Client: The target is a DUF3060 domain-containing protein from Tsukamurella, and the binder is a small designed protein.
Target sequence: MRTRALIALTTATLAAGSLAVAPVASAEVTIVGSDTTRTLSCNNDDLVVAGSDNALVLTSNCKRVRISGSDNTITLRDAGRLEIVGSGNAVTLGATPAVEISGSDNSIRCASGGKAKVRTAGIGNAISC
Starting binder sequence: NKKSKSSKNYSAKERRRMIMEIAQYLIMNGMPEEAGQLAQAAFKMGISPDEVADIAEEMVENR

Co-folded model of the target and the binder:
Amino acid sequence: MRTRALIALTTATLAAGSLAVAPVASAEVTIVGSDTTRTLSCNNDDLVVAGSDNALVLTSNCKRVRISGSDNTITLRDAGRLEIVGSGNAVTLGATPAVEISGSDNSIRCASGGKAKVRTAGIGNAISC
Amino acid sequence: NKKSKSSKNYSAKERRRMIMEIAQYLIMNGMPEEAGQLAQAAFKMGISPDEVADIAEEMVENR
């Protein structure tokens, strides 16, 4: 009797408590706007920038940087991955192993380049990584 | 000598690019918080990029 009752209570307790874990992907930092100037940390997580004419100085490395929009300017030390969709965006950083760009006139400059895996589509994009 | 070429007017886009490059210089010298503070002050207060560069050089020399 005890063994059966304990097993039933144990399984019900664990299922109720653990399975409601919220998605951890909300650790991502999102900047949405236009003509903003921000200094922030992505705390080694993802950064998403959506908008136009934003200028961002990142105080940490980022796991992934995604930029969607136009004329955004971002600087940071290192990123694990850099993705840009849009036009006229500029990123200056130390290093990244992966760059993906779709659009026109985007500029990526790495201080220690040469080894990044690069995928680019569009015209006028300049990548030195 | 290099600091004496600060008499130019820059377009808004050129100014932003220069300030962000100076911020990158501080970041790569291990001063990311200072990079952000200086860049934000420059944008907010209209400090010329040439003055921002001078300030950043002093920060690195005195760190």

Consultant: Everything we say about binding here is inferred from computed structures; nobody has measured any of it.

Client: The first candidate makes two substitutions in the binder's second helix: E to Q at position 33 and Q to E at position 40. What do those residues do beforehand?

Consultant: E33 rests against the target's T59, while Q40 makes only light contact with the target's T37 and T39. The pair is predicted to strengthen binding, so both substitutions enter the working design. Q33 now touches T59 only lightly, but E40 packs against T37 and its side chain hydrogen-bonds both to T39 and to that residue's backbone. The new polar contacts at 40 may account for the gain, though the two changes are not tested apart.

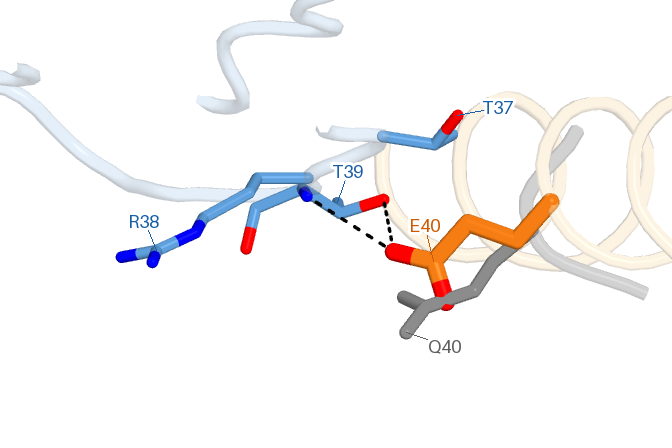
Q to E at position 40, with the old side chain in gray, the new one in orange and target residues T37, R38 and T39 in blue. In every panel, a dashed line is a polar contact in that particular model; the description keeps to bonds found in a majority of the models.

Client: Next, I to V at position 27 in the first helix, together with G to K at position 46 in a loop. What happens?

Consultant: I27 packs against T75, L76 and R77 of the target, and G46 has no lasting contact with it. This candidate is a poorer predicted binder, and the working design stays unchanged. V27 keeps L76 and R77 but loses T75, K46 still touches nothing on the target, and the binder's R17 gains packing on A90. The smaller side chain at 27 may cost something in this setting, but the paired change prevents a firm verdict.

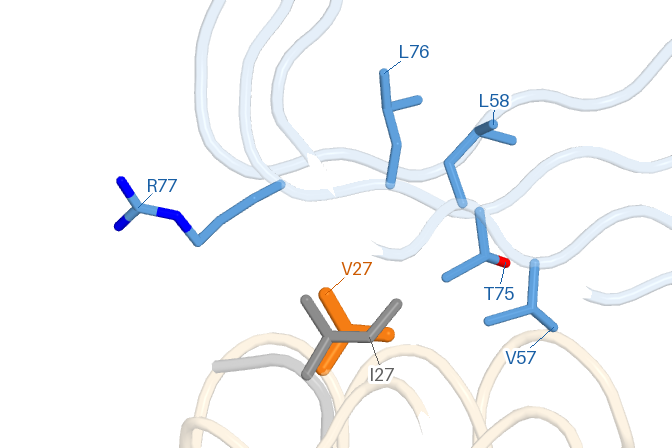
I to V at position 27, near target residues V57, L58, T75, L76 and R77.

Client: Suppose I to V at position 27 comes instead with E to Q at position 40, which undoes one of the accepted changes?

Consultant: I27 has the same three neighbors as before, and E40 has its packing on T37 and its two hydrogen bonds at T39. Predicted binding weakens by a large margin, so I27 and E40 both stay. V27 again loses T75, and Q40 keeps T37 but neither hydrogen bond. M20 also trades its packing on T75 for a backbone hydrogen bond there. Losing the polar contacts at T39 is a plausible part of the damage.

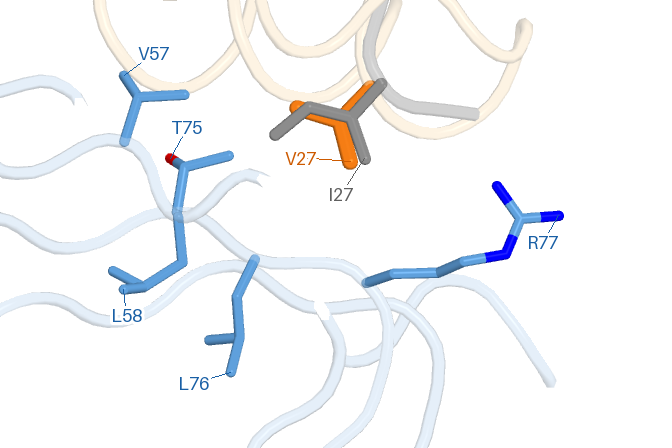
I to V at position 27, near target residues V57, L58, T75, L76 and R77.

Client: The next candidate alters two neighbors in the second helix: G to H at position 36 and Q to S at position 37. What is at stake there?

Consultant: G36 makes a backbone hydrogen bond to the target's T39, and Q37 brushes the same residue. With both replaced, the design is a much poorer predicted binder, and neither substitution is kept. The model offers no dependable placement for the new side chains, so their contacts can't be read. G has no side chain, so the bulk of H may crowd a close approach to T39, though S37 could also contribute.

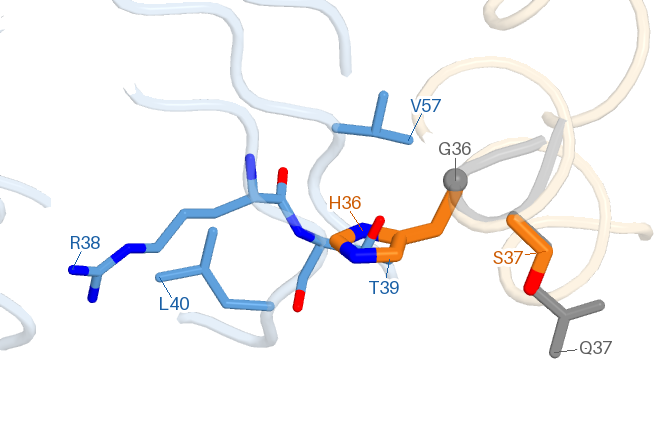
G to H at position 36 and Q to S at position 37, with the variant laid onto the earlier design's pose near target residues R38, T39, L40 and V57.

Client: What about larger and more flexible side chains: I to W at position 27 and F to M at position 43?

Consultant: I27 packs on T75, L76 and R77, while F43, in the second helix, packs on the target's T37 and A55. The prediction is for much weaker binding, and the working design keeps I27 and F43. Neither new side chain has a reliable modelled position. M lacks the flat aromatic ring of F, which may matter against T37 and A55, but the bulk of W at 27 is an equally open suspect.

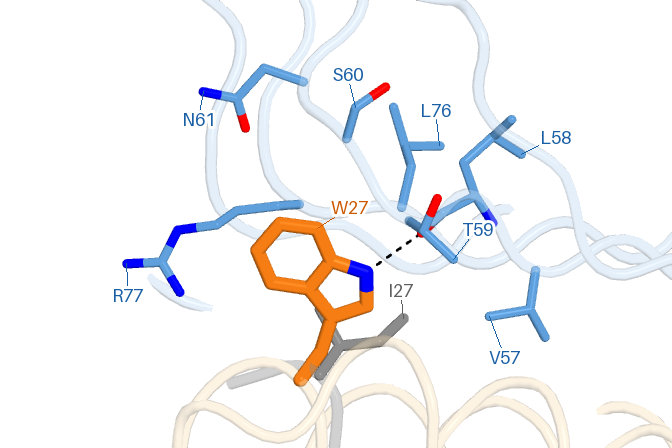
I to W at position 27, near target residues V57, L58, T59, S60, N61, L76 and R77.

Client: And two hydrophobic swaps in the first helix, M to L at position 20 and I to F at position 27?

Consultant: M20 has the broadest contact in the design, lying against A55, L56, V57, T73, I74 and T75. I27 sits beside T75, L76 and R77. Together the swaps make a far poorer predicted binder, and both are dropped. Once more the model does not settle on a trustworthy arrangement. F is larger than I, so crowding at 27 is one possible reason; the change at 20 can't be cleared or blamed.

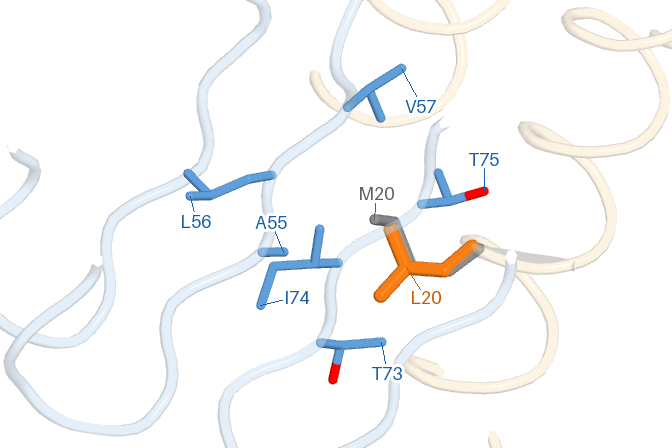
M to L at position 20, with the variant laid onto the earlier design's pose near target residues A55, L56, V57, T73, I74 and T75.

Client: This one has three substitutions: R to A at position 17, Q to A at position 24, and Q back to E at position 33. What does each old residue contribute?

Consultant: R17 lightly touches A90 and S107. Q24 does more: its side chain hydrogen-bonds to T75 and to the backbone of L76, and it packs on T92 and L93. Q33 grazes T59. The trio is predicted to weaken binding, and none of it is carried forward. A17 has no lasting contact, A24 reaches only T75 and T92, and E33 touches T59 as lightly as Q33 did. R16 also loses its packing on T73. The short side chain of A leaves less to hold the target at 24, a likely but unisolated cost.

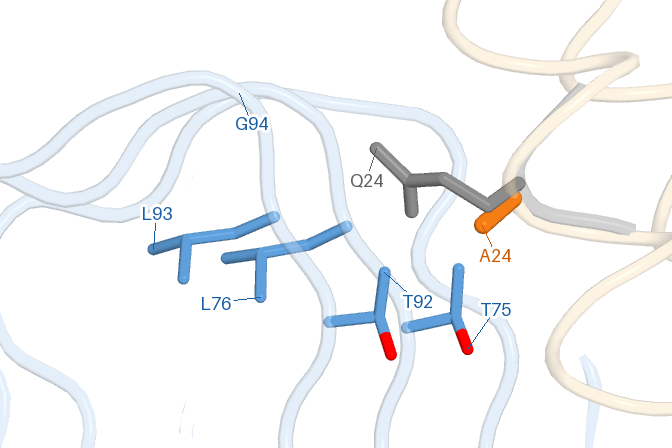
Q to A at position 24, near target residues T75, L76, T92, L93 and G94.

Client: How does the candidate with K to P at position 13 and E to Y at position 21 fare?

Consultant: Both old residues are charged and paired: K13 forms a salt bridge with the target's D71, and E21 forms one with its R109. Replacing them produces a much poorer predicted binder, so K13 and E21 remain. P13 touches nothing lasting, and Y21 packs on T92. R16 picks up hydrogen bonds to T73 and to the backbone of N54, yet these don't rescue the candidate. The simplest inference is that losing two opposite-charge pairs is expensive.

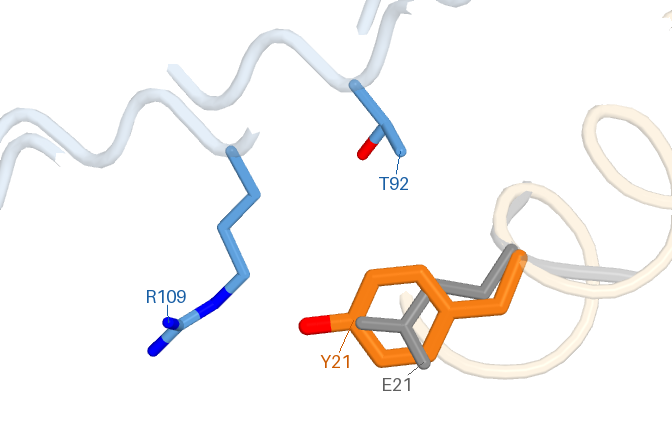
E to Y at position 21, near target residues T92 and R109.

Client: Another triple: Q to L at position 24, I to V at position 27, and A to V at position 39. Where do these residues sit?

Consultant: Q24 has its hydrogen bonds at T75 and L76 and its packing on T92 and L93. I27 packs on T75, L76 and R77, and A39, in the second helix, lightly touches V57. This combination is a better predicted binder, and all three substitutions join the working design. L24 packs on T75, T92 and L93, V27 keeps only R77, and V39 now packs on V57. Elsewhere, R17 packs on A90, A23 packs on T75, and M20 swaps its packing on T75 for a backbone hydrogen bond. R16 loses T73, and E40 loses its bond to the backbone of T39. Added hydrophobic contact at 24 and 39 may outweigh the losses, but no candidate separates the three.

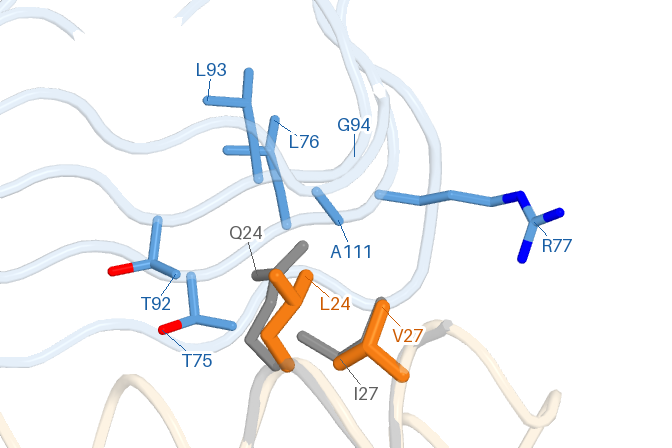
Q to L at position 24 and I to V at position 27, with the old binder laid onto the new pose near target residues T75, L76, R77, T92, L93, G94 and A111.

Client: From that design, consider M to V at position 20, E to Y at position 40 and F to M at position 43.

Consultant: M20 packs on A55, L56, V57, T73 and I74 and makes a backbone hydrogen bond to T75. E40 now only skims T37, and F43 packs on T37 and A55. Predicted binding drops sharply, and all three old residues are retained. The new side chains have no dependable modelled contacts. V is shorter than M and may not cover so wide a patch, though any of the three changes could be responsible.

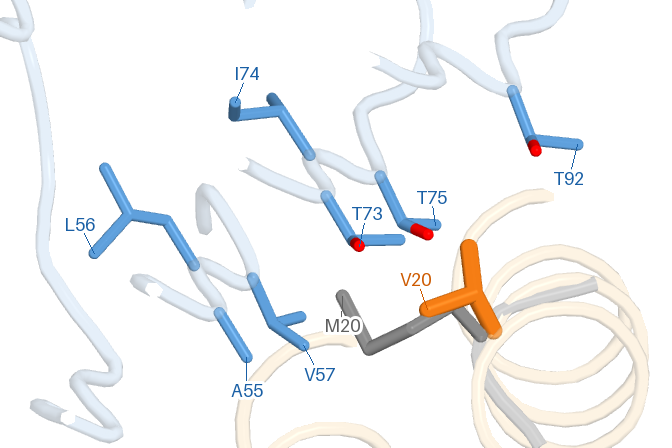
M to V at position 20, with the variant laid onto the earlier design's pose near target residues A55, L56, V57, T73, I74, T75 and T92.

Client: What does L to V at position 24 do, paired with K to R at position 44?

Consultant: L24 packs on T75, T92 and L93. K44, in the second helix, has no lasting contact with the target. The result is a far poorer predicted binder, and the working design keeps L24 and K44. The model can't place either new residue with confidence. V is smaller than L, so reduced filling at 24 is the likelier explanation, given that K44 and R44 carry the same charge and K44 sits off the interface.

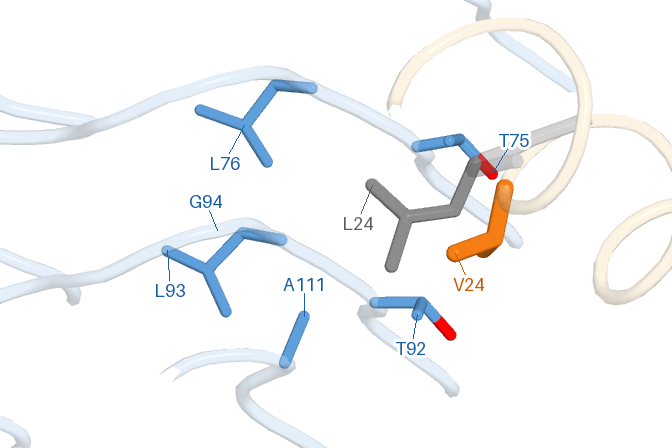
L to V at position 24, near target residues T75, L76, T92, L93, G94 and A111.

Client: Then E to K at position 21, A to L at position 23 and V to I at position 39?

Consultant: E21 packs on T92 and holds its salt bridge with R109, A23 packs on T75, and V39 packs on V57. With these replaced, binding is predicted to weaken greatly, and none of the three is adopted. No clear set of new contacts emerges. K21 would put a positive charge where the target already has R109, so repulsion is a reasonable suspicion; the larger side chains at 23 and 39 may also play a part.

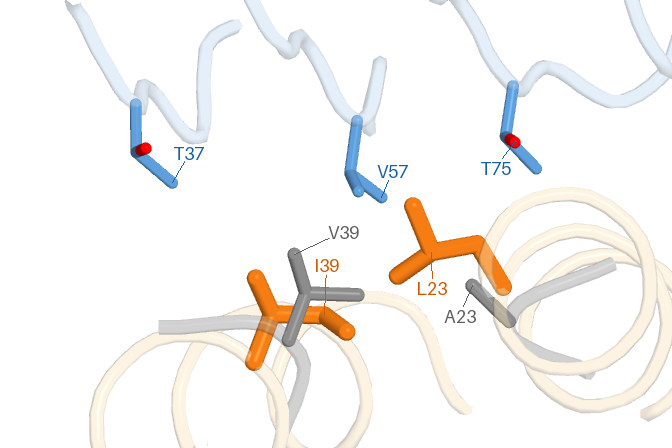
V to I at position 39 and A to L at position 23, with the variant laid onto the earlier design's pose near target residues T37, V57 and T75.

Client: What if the changes fall away from the main contacts: A to Y at position 41 and G to K at position 46?

Consultant: Neither A41, in the second helix, nor G46, in the loop, has a lasting contact with the target. The pair makes a better predicted binder, and both substitutions are carried forward. Y41 and K46 don't gain lasting contacts either, so the interface doesn't explain the improvement, and the two effects can't be separated.

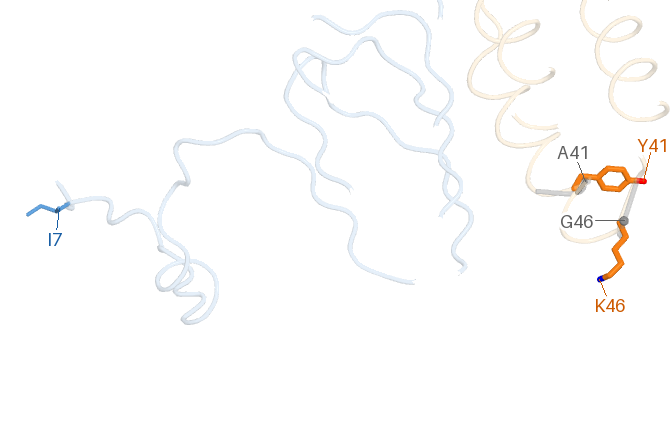
A to Y at position 41 and G to K at position 46, with target residue I7 drawn.

Client: Three more hydrophobic replacements: K to V at position 13, A to V at position 23 and Q to L at position 37. What do they replace?

Consultant: K13 holds the salt bridge with D71, while A23 and Q37 lightly touch T75 and T39 respectively. The candidate is a much poorer predicted binder, and the working design stands. V13 and L37 have no lasting contacts, V23 still only brushes T75, and V39 loses its packing on V57. An uncharged V can't replace K's attraction to D71, which probably contributes.

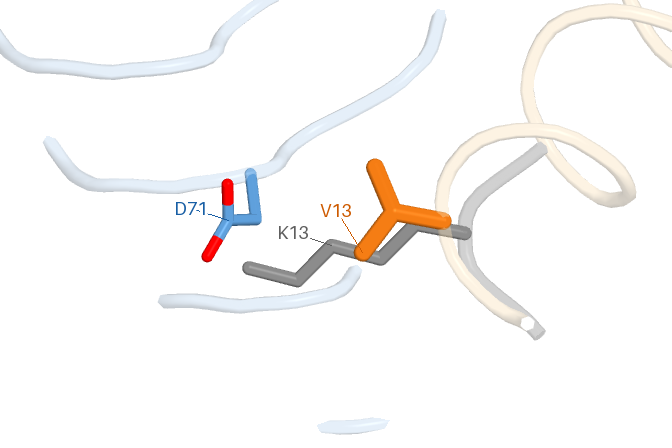
K to V at position 13, near target residue D71.

Client: How about N to K at position 9 with R to A at position 17?

Consultant: N9, in a loop, has no lasting target contact; R17 packs on A90. This pair is predicted to weaken binding, and neither change is kept. K9 remains off the target, A17 loses A90, and M20 gives up its packing on L56. The short side chain at 17 is a plausible cause, with K9 not ruled out.

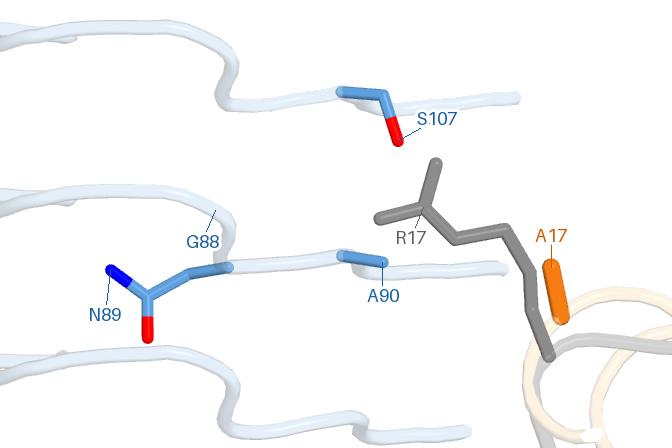
R to A at position 17, near target residues G88, N89, A90 and S107.

Client: Does keeping a positive charge there change the picture? The candidate has R to K at position 17 and Q to L at position 33.

Consultant: R17 packs on A90, and Q33 packs on T59. Even so, this is a far poorer predicted binder, and R17 and Q33 stay. K17 retains A90 and adds a hydrogen bond to S107, while L33 still packs on T59. On contacts alone the candidate looks no worse, so they leave the large drop unexplained.

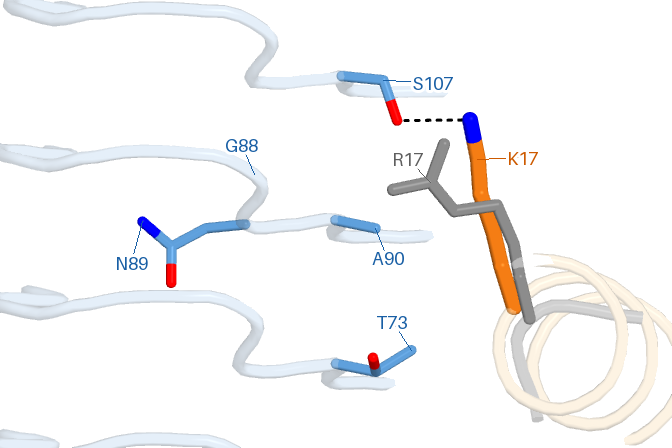
R to K at position 17, near target residues T73, G88, N89, A90 and S107.

Client: And E to R at position 21, V to R at position 27 and F to V at position 43?

Consultant: E21 has its salt bridge with R109, V27 packs on R77, and F43 packs on T37 and A55. The change is predicted to weaken binding severely, and all three substitutions are rejected. The model gives no reliable contacts for the replacements. Two new positive charges would sit near the target's own R109 and R77, so repulsion is a likely factor, alongside the loss of the ring at 43.

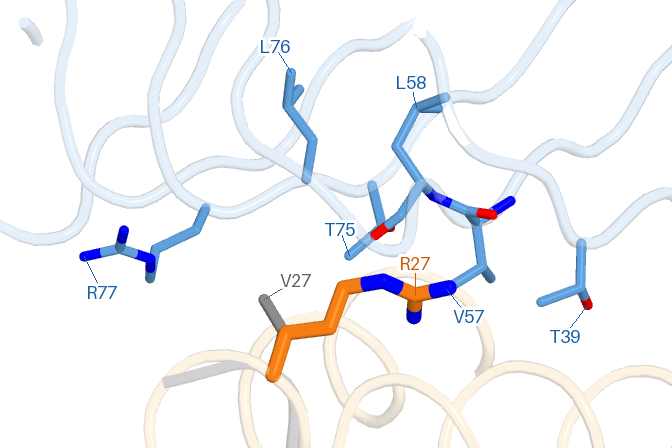
V to R at position 27, with the variant laid onto the earlier design's pose near target residues T39, V57, L58, T75, L76 and R77.

Client: Which design comes out on top overall?

Consultant: The working design after the Y41 and K46 changes is the best of all, and a far better predicted binder than the start. It carries Q33, E40, L24, V27, V39, Y41 and K46.
Final binder sequence: NKKSKSSKNYSAKERRRMIMEIALYLVMNGMPQEAGQLVEYAFKMKISPDEVADIAEEMVENR

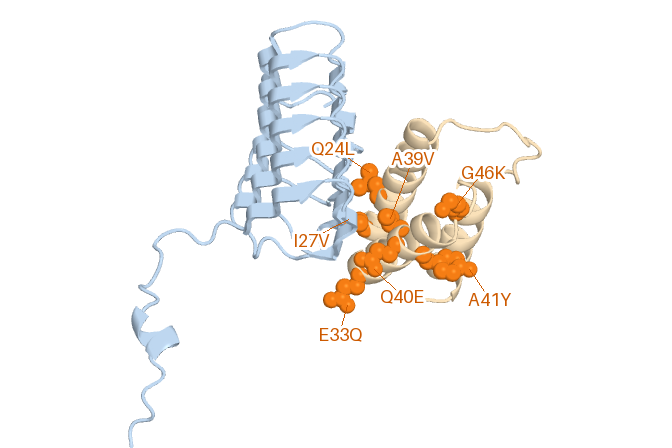
The whole final complex, with the target in pale blue, the binder in pale orange and the side chains that differ from the start as orange spheres.

Client: So what does this target want from a binder?

Consultant: The predictions favor a hydrophobic center framed by matched charges. M20 covers A55, L56, V57, T73 and I74; L24 packs on T75, T92 and L93; V39 meets V57; and F43 meets T37 and A55. Position 20 favors M over L or V, 24 favors L over V, and 43 favors F over M or V, though every such test included another change.

Around that center, position 13 calls for a positive charge facing D71, and 21 for a negative one facing R109. Every candidate that removes either charge does much worse. R16 reaches the backbone of D53, and R is favored at 17, where both A and K accompany losses.

Position 27 depends on context: V accompanies two losses, then a gain alongside L24 and V39. Larger F, W and R all appear in much poorer candidates. At 33, Q is favored over E or L, again without isolation. E40 helps early, but its contacts fade later. The predictions also advise against bulk at 36, larger side chains at 23, and positive charge near R77 or R109. Finally, Y41 and K46 are a reminder that a predicted gain need not come from a visible contact.